# Designing a nanobody against a winged helix-turn-helix regulator

An arginine on one of the target's helices meets a pair of aspartates on the starting nanobody, at the edge of a largely hydrophobic patch. The target is a winged helix-turn-helix transcriptional regulator from the DPANN group, possibly a single domain of it. All structures and outcomes here come from computation, and none has been measured.

Target sequence: MIPKESAIENQALFERIRLISNPKRFKIIELTQENQLSITELSSKLKLAYNKCADYVKMLEQLRLIQKNKMGKEVRIRSKVKLSKNKIELG

Starting nanobody: QVQLVESGGGLVQSGDSLRLSCTASGRTSSILVMGWYRQAPGKRRELVADILSGGSTDYADSVKGRFTISRDNTKDTVYLQMNSLKPEDTAVYYCNALAGREVELYWGKGTQVTVSS

Numbering runs sequentially along each chain rather than following an antibody scheme. That arginine is the target's Arg25, paired with binder Asp50 and Asp58 in CDR2. Nearby, binder Leu32, Val33, Leu52 and Leu98 cover a surface that includes target Tyr56, Met59 and Leu63. Every swap is made in the binder, and each design is compared with the parent, the best design so far.

## Design 1

Q: What happens with Gly55 to Thr and Asp58 to Leu in CDR2, plus Val103 to Met in CDR3?

A: Predicted binding is far weaker, and the complex cannot be modelled reliably. In the parent, Asp58 forms salt bridges with target Arg25 and Lys52 and hydrogen bonds with Asn22 and Tyr56. Leucine can do neither, making it a likely cause, although the other swaps may contribute.

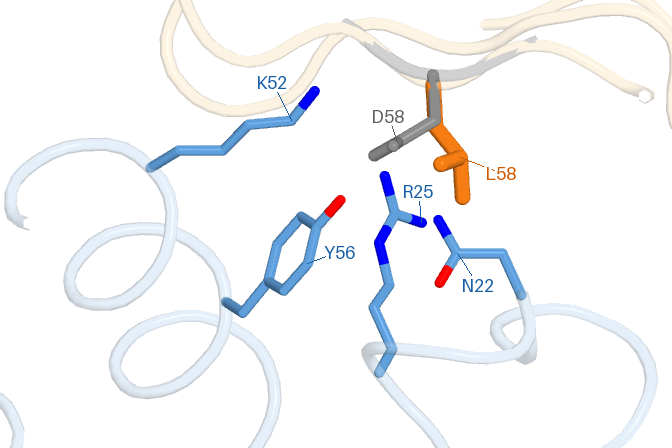
Asp58 to Leu, laid onto the parent's pose near target Asn22, Arg25, Lys52 and Tyr56, with the old side chain gray, the new one orange and the target blue. Each close-up shows one of several predicted models, with close polar atoms joined by dashes; the description keeps to bonds found in a majority of the models.

## Design 2

Q: How does Gly54 to Asn in CDR2 fare?

A: It is predicted to diminish binding sharply. Gly54 only grazes target Asp55, and the variant has no dependable pose, so contacts explain little. The turn may need glycine's backbone freedom.

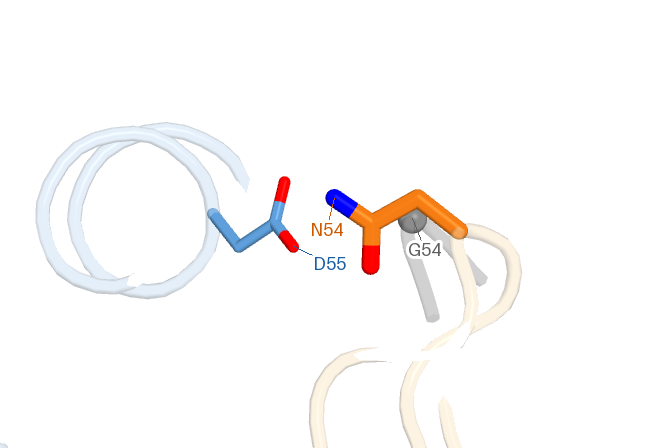
Gly54 to Asn, laid onto the parent's pose beside target Asp55.

## Design 3

Q: What does Asp58 to Asn do?

A: The design comes out behind in the prediction, with an uncertain placement. Asparagine keeps the size and some hydrogen-bonding ability but loses the charge, suggesting that attraction to target Arg25 and Lys52 matters.

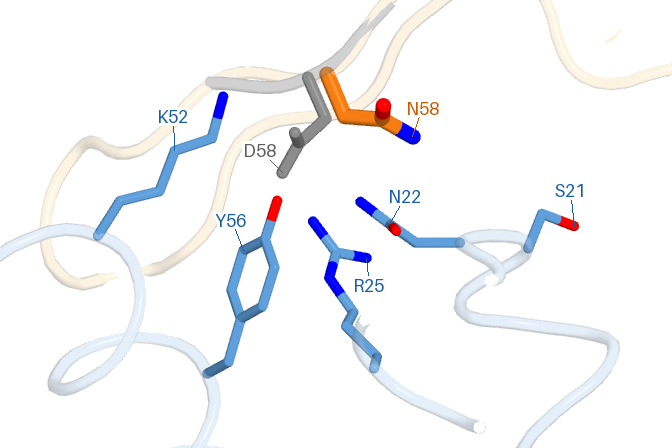
Asp58 to Asn among target Asn22, Arg25, Lys52 and Tyr56.

## Design 4

Q: What about Ser56 to Asn and Asp58 to Ser in CDR2, with Val103 to Met?

A: The trio underperforms badly in silico and yields no trustworthy pose. Ser56 hydrogen-bonds to target Asp55 in the parent, and asparagine may fit less well there. Position 58 again loses its charge, but the effects cannot be separated.

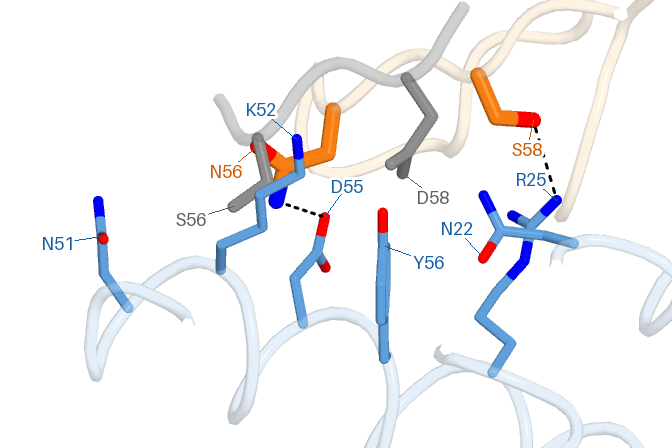
Asp58 to Ser and Ser56 to Asn near target Arg25, Lys52, Asp55 and Tyr56.

## Design 5

Q: What follows from Leu32 to His in CDR1, Thr57 to Ser in CDR2 and Gly100 to Asp in CDR3?

A: Predicted binding is about unchanged, and the parent stays. His32 still rests against target Gln62 but leaves Leu63, while Asp100 finds no lasting partner. Ser57 keeps the hydrogen bond to target Lys52, which is made by the backbone and so needs no particular side chain.

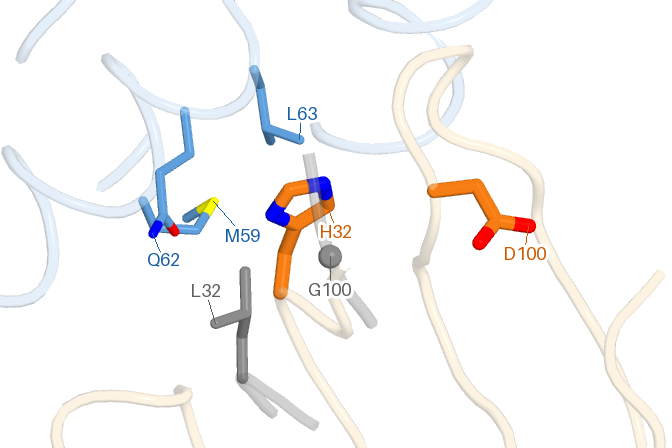
Leu32 to His and Gly100 to Asp near target Met59, Gln62 and Leu63.

## Design 6

Q: How does Asp58 to Glu fare alongside Arg101 to Leu and Val103 to Leu in CDR3?

A: It is far inferior by the score, with no reliable pose. Glutamate keeps the charge but may overreach the polar cluster around target Arg25. The CDR3 swaps could also be responsible, since the parent's Arg101 backbone bonds to target Arg64 and its Val103 lies against Arg16 and Leu63.

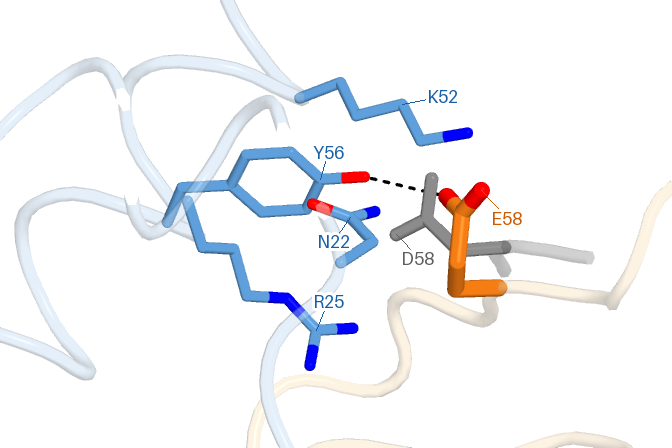
Asp58 to Glu with target Asn22, Arg25, Lys52 and Tyr56.

## Design 7

Q: What do Leu32 to Tyr, Leu52 to Tyr and Leu98 to Met, one in each CDR, do together?

A: They are predicted to diminish binding greatly. The parent's leucines cover target Ile20, Tyr56, Met59 and Leu63, among others. Tyrosine adds bulk and a hydroxyl that is costly to bury, but without a settled pose the cause stays open.

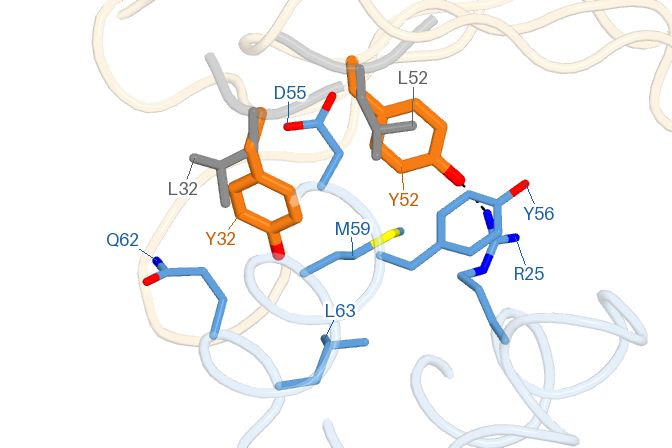
Leu52 to Tyr and Leu32 to Tyr near target Tyr56, Met59, Gln62 and Leu63.

## Design 8

Q: What results from Leu52 to Glu, Ser56 to Ile and Gly100 to Leu?

A: The design falls far behind in the prediction and cannot be placed with confidence. Glu52 would put a negative charge beside target Asp55 and Met59, and Ile56 lacks serine's hydroxyl for bonding to Asp55. Either could hurt, as could Leu100.

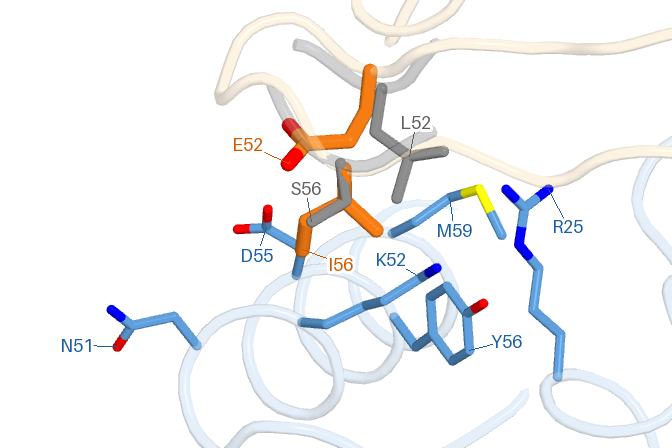
Leu52 to Glu and Ser56 to Ile, laid onto the parent's pose near target Asp55, Tyr56 and Met59.

## Design 9

Q: What does Ser56 to Asp do alone?

A: Predicted binding is much weaker, and the pose is unresolved. A hydrogen-bond donor facing target Asp55 becomes a like charge, so repulsion is a reasonable inference.

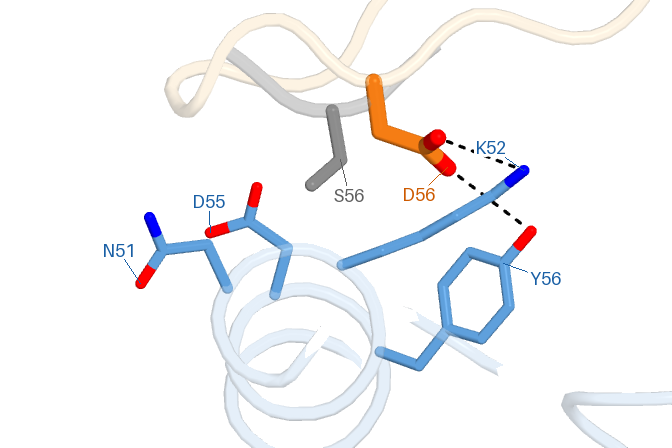
Ser56 to Asp near target Asn51, Lys52, Asp55 and Tyr56.

## Design 10

Q: And Ser56 to Arg?

A: It underperforms in silico, though less severely than aspartate, and its pose is also doubtful. Arginine could pair with target Asp55, but it is long and would sit near target Lys52. Both results fit a preference for something small and neutral.

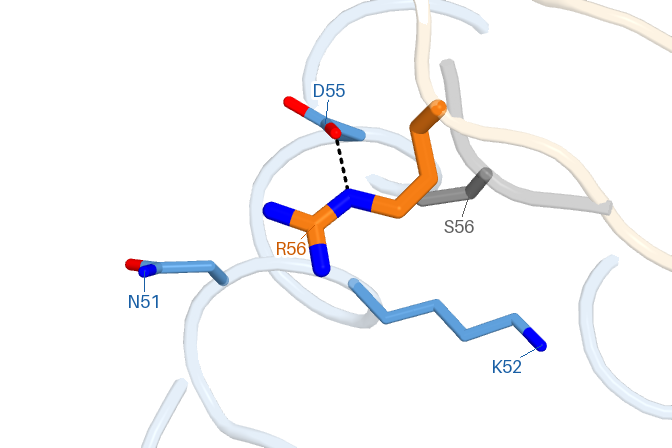
Ser56 to Arg near target Asn51, Lys52 and Asp55.

## Design 11

Q: How do Val33 to Ile in CDR1, Leu52 to Phe and Arg101 to Ser fare?

A: The combination is inferior by the score. Val33 and Leu52 both touch target Met59 in the parent, and enlarging them together might crowd it. With no firm pose and position 101 changed too, that remains a guess.

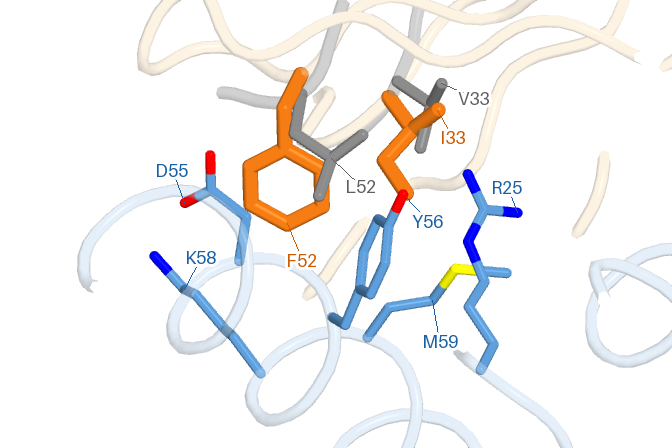
Leu52 to Phe and Val33 to Ile near target Arg25, Tyr56 and Met59.

## Design 12

Q: What about Leu52 to Arg, with Val103 to Leu and Leu105 to Ile in CDR3?

A: Predicted binding is far weaker, with no convincing complex. Arg52 would bring charge onto target Tyr56 and Met59, close to the positive Arg25. That seems unfavorable, although the milder CDR3 swaps are not tested separately.

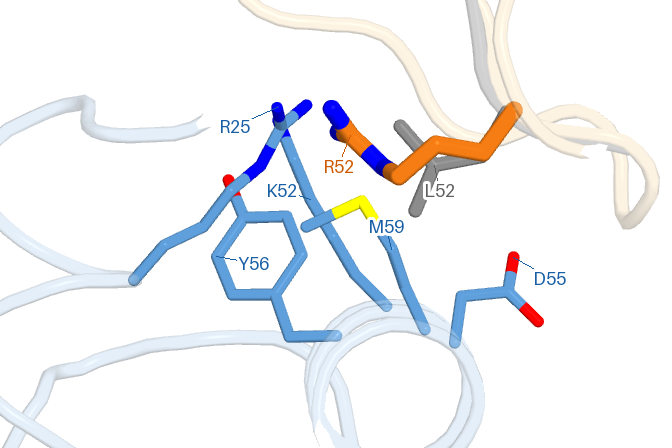
Leu52 to Arg, laid onto the parent's pose near target Arg25, Asp55, Tyr56 and Met59.

## Design 13

Q: What does Gly100 to Ala do?

A: It is predicted to boost binding, and this design becomes the parent. Gly100 brushes target Gln62, while Ala100 holds no steady contact. Binder Leu32 gains target Met59, but packing is lost between Leu52 and target Met59, Asp58 and target Tyr56, and Val103 and target Arg16. These contacts do not explain the gain; alanine may stiffen CDR3.

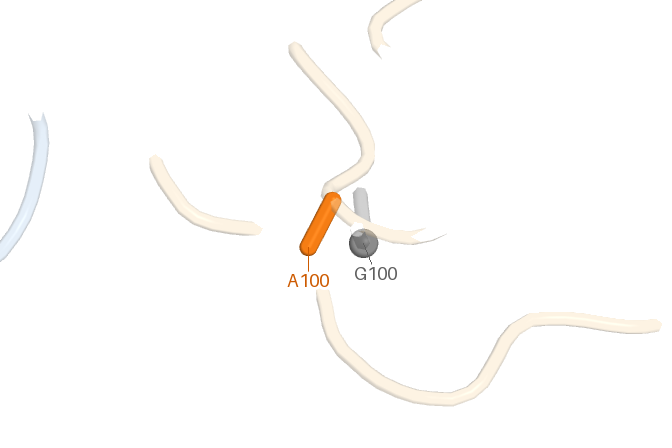
Gly100 to Ala, with no target residue close enough to draw.

## Design 14

Q: What follows from Asp50 to Arg and Ser56 to Gly in CDR2, with Leu98 to Pro in CDR3?

A: The design is far inferior by the score and has no credible pose. Arg50 would face target Arg25 with a like charge in place of a salt bridge. Gly56 gives up the hydroxyl near target Asp55, and Pro98 may distort the strand that reaches target Leu63. Any of these could account for the drop.

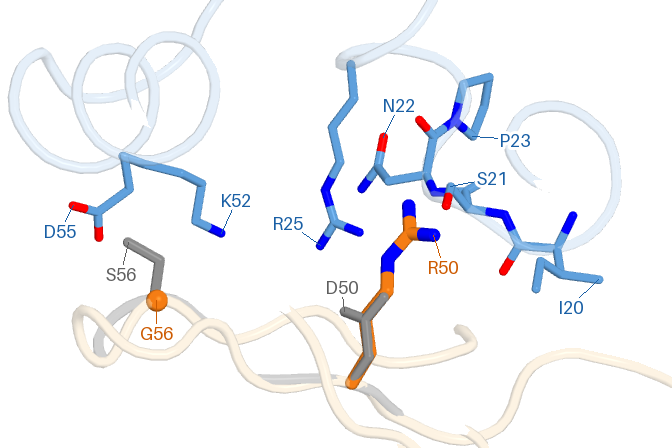
Ser56 to Gly and Asp50 to Arg, laid onto the parent's pose near target Arg25, Lys52 and Asp55.

## Design 15

Q: How does Leu105 to Phe fare?

A: It outperforms the parent in silico and replaces it. Leu105 lies against target Ile20, whereas Phe105 covers Glu15 and Leu19 in a shifted pose. The binder's framework Tyr37 moves from target Ile20 to Arg18, and Asp58 regains its packing against target Tyr56. The broad ring probably suits this helix face better.

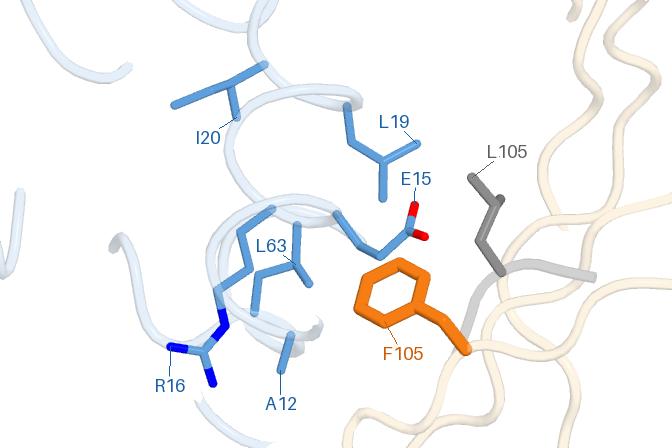
Leu105 to Phe near target Glu15, Leu19, Ile20 and Leu63.

## Design 16

Q: What does Val33 to Ile do alone?

A: Predicted binding is weaker. Ile33 still touches target Met59, but the pose moves, parting binder Tyr37 from target Arg18 and binder Phe105 from target Glu15. Extra bulk on a side chain that branches close to the backbone may nudge the nanobody off that helix.

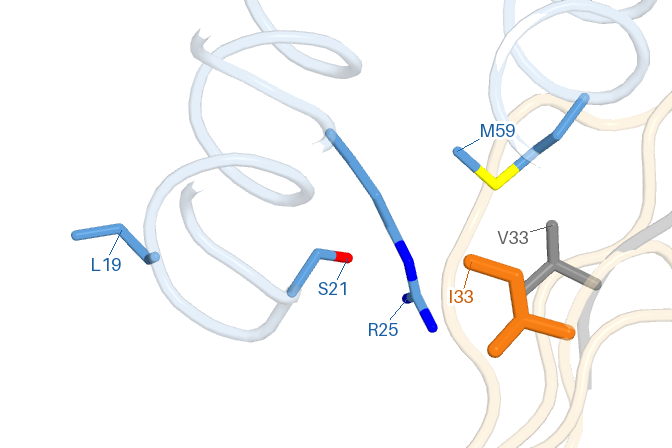
Val33 to Ile near target Leu19, Arg25 and Met59.

## Design 17

Q: What results from Leu52 to Phe, Leu98 to Phe and Arg101 to Pro?

A: The design comes out ahead in the prediction, and all three swaps carry forward. Phe52 keeps target Asp55 and Tyr56 and adds Arg25 and Met59. Phe98 extends from target Leu63 to Leu19, Met59 and Gln62. Pro101 makes a backbone hydrogen bond to target Arg64, which Arg101 only skims in this parent.

Wider hydrophobic coverage and a stiffer loop are plausible reasons, but no swap earns the credit alone. Phe52 also appears in design 11, so its setting may matter.

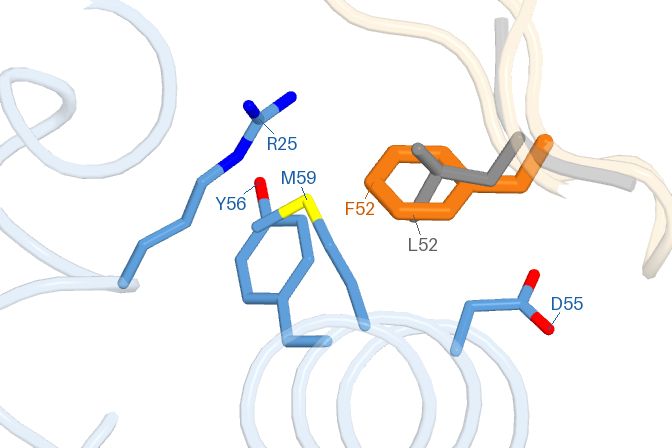
Leu52 to Phe with target Arg25, Asp55, Tyr56 and Met59.

## Design 18

Q: What does Ser53 to Gln in CDR2 do?

A: It is predicted to diminish binding sharply. Ser53 has no lasting target contact, and Gln53 merely grazes target Lys58. Binder Tyr37 trades target Arg18 for Leu19, Phe98 loses target Leu19, and Pro101 loses its bond to target Arg64. The harm appears to be indirect, through changes across the interface.

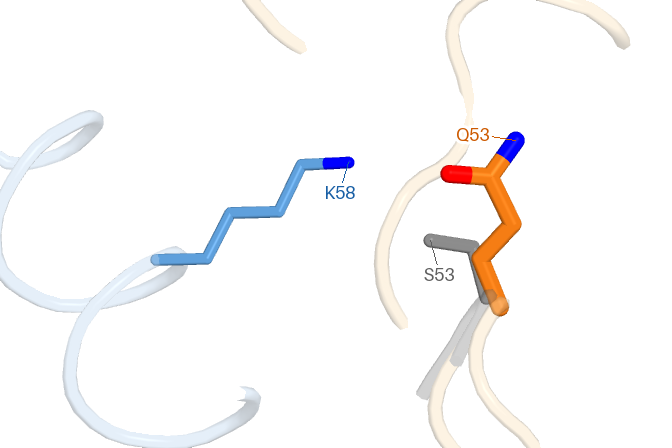
Ser53 to Gln beside target Lys58.

## Design 19

Q: How do Thr28 to Ile and Val33 to Leu in CDR1 fare with Ser53 to Gln?

A: The design is superior by the score and becomes the parent. Position 28 stays clear of the target, and Gln53 again only grazes target Lys58. Position 33 switches from target Met59 to Leu19, perhaps because leucine branches farther out than valine or isoleucine. Since Gln53 alone does poorly, the CDR1 pair evidently offsets it, with Leu33 the likelier contributor.

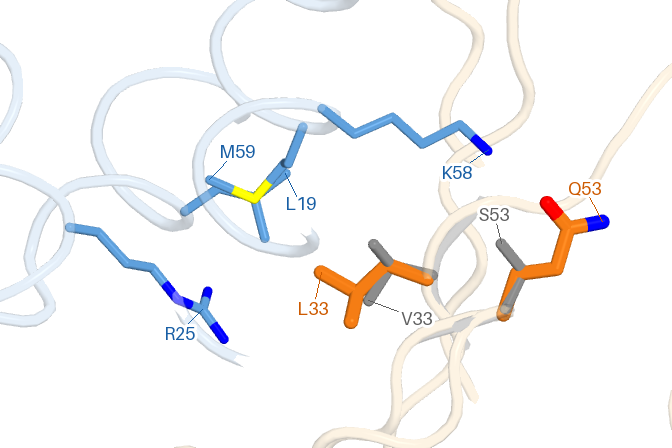
Val33 to Leu and Ser53 to Gln near target Leu19, Arg25, Lys58 and Met59.

## The final design

Design 19 is the best overall, with far stronger predicted binding than the start and a confidently modelled interface. It carries Ile28, Leu33, Phe52, Gln53, Phe98, Ala100, Pro101 and Phe105.

Final nanobody: QVQLVESGGGLVQSGDSLRLSCTASGRISSILLMGWYRQAPGKRRELVADIFQGGSTDYADSVKGRFTISRDNTKDTVYLQMNSLKPEDTAVYYCNAFAAPEVEFYWGKGTQVTVSS

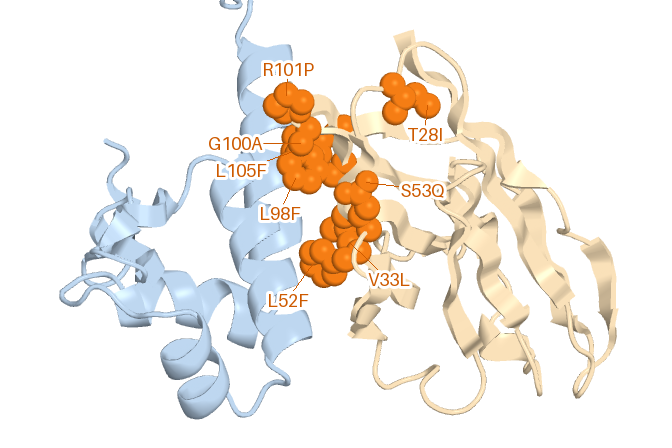
The final complex, with the target pale blue, the binder pale orange and side chains that differ from the start as orange spheres.

## What this target wants

The predictions favor keeping the polar anchors of CDR2. Binder Asp50 and Asp58 pair with target Arg25, and Asp58 also meets target Lys52 and Tyr56. A small, neutral Ser56 bonds to target Asp55, while the backbone of position 57 holds target Lys52.

They also favor broad hydrophobic cover over target Leu19, Tyr56, Met59 and Leu63, supplied by leucines at binder positions 32 and 33 and phenylalanines at 52, 98 and 105. Of these, only Phe105 is tested alone. Ala100 and Pro101 may steady CDR3 beside target Gln62 and Arg64, and binder Tyr37, Asn96 and Trp107 add hydrogen bonds to target Arg18 or Glu15.

The predictions argue against neutralizing binder Asp58, placing a charge at 56, or using asparagine at 54, isoleucine at 33 or glutamine at 53 on its own. Charges at 52 and arginine at 50 also look unfavorable, though they appear only alongside other swaps.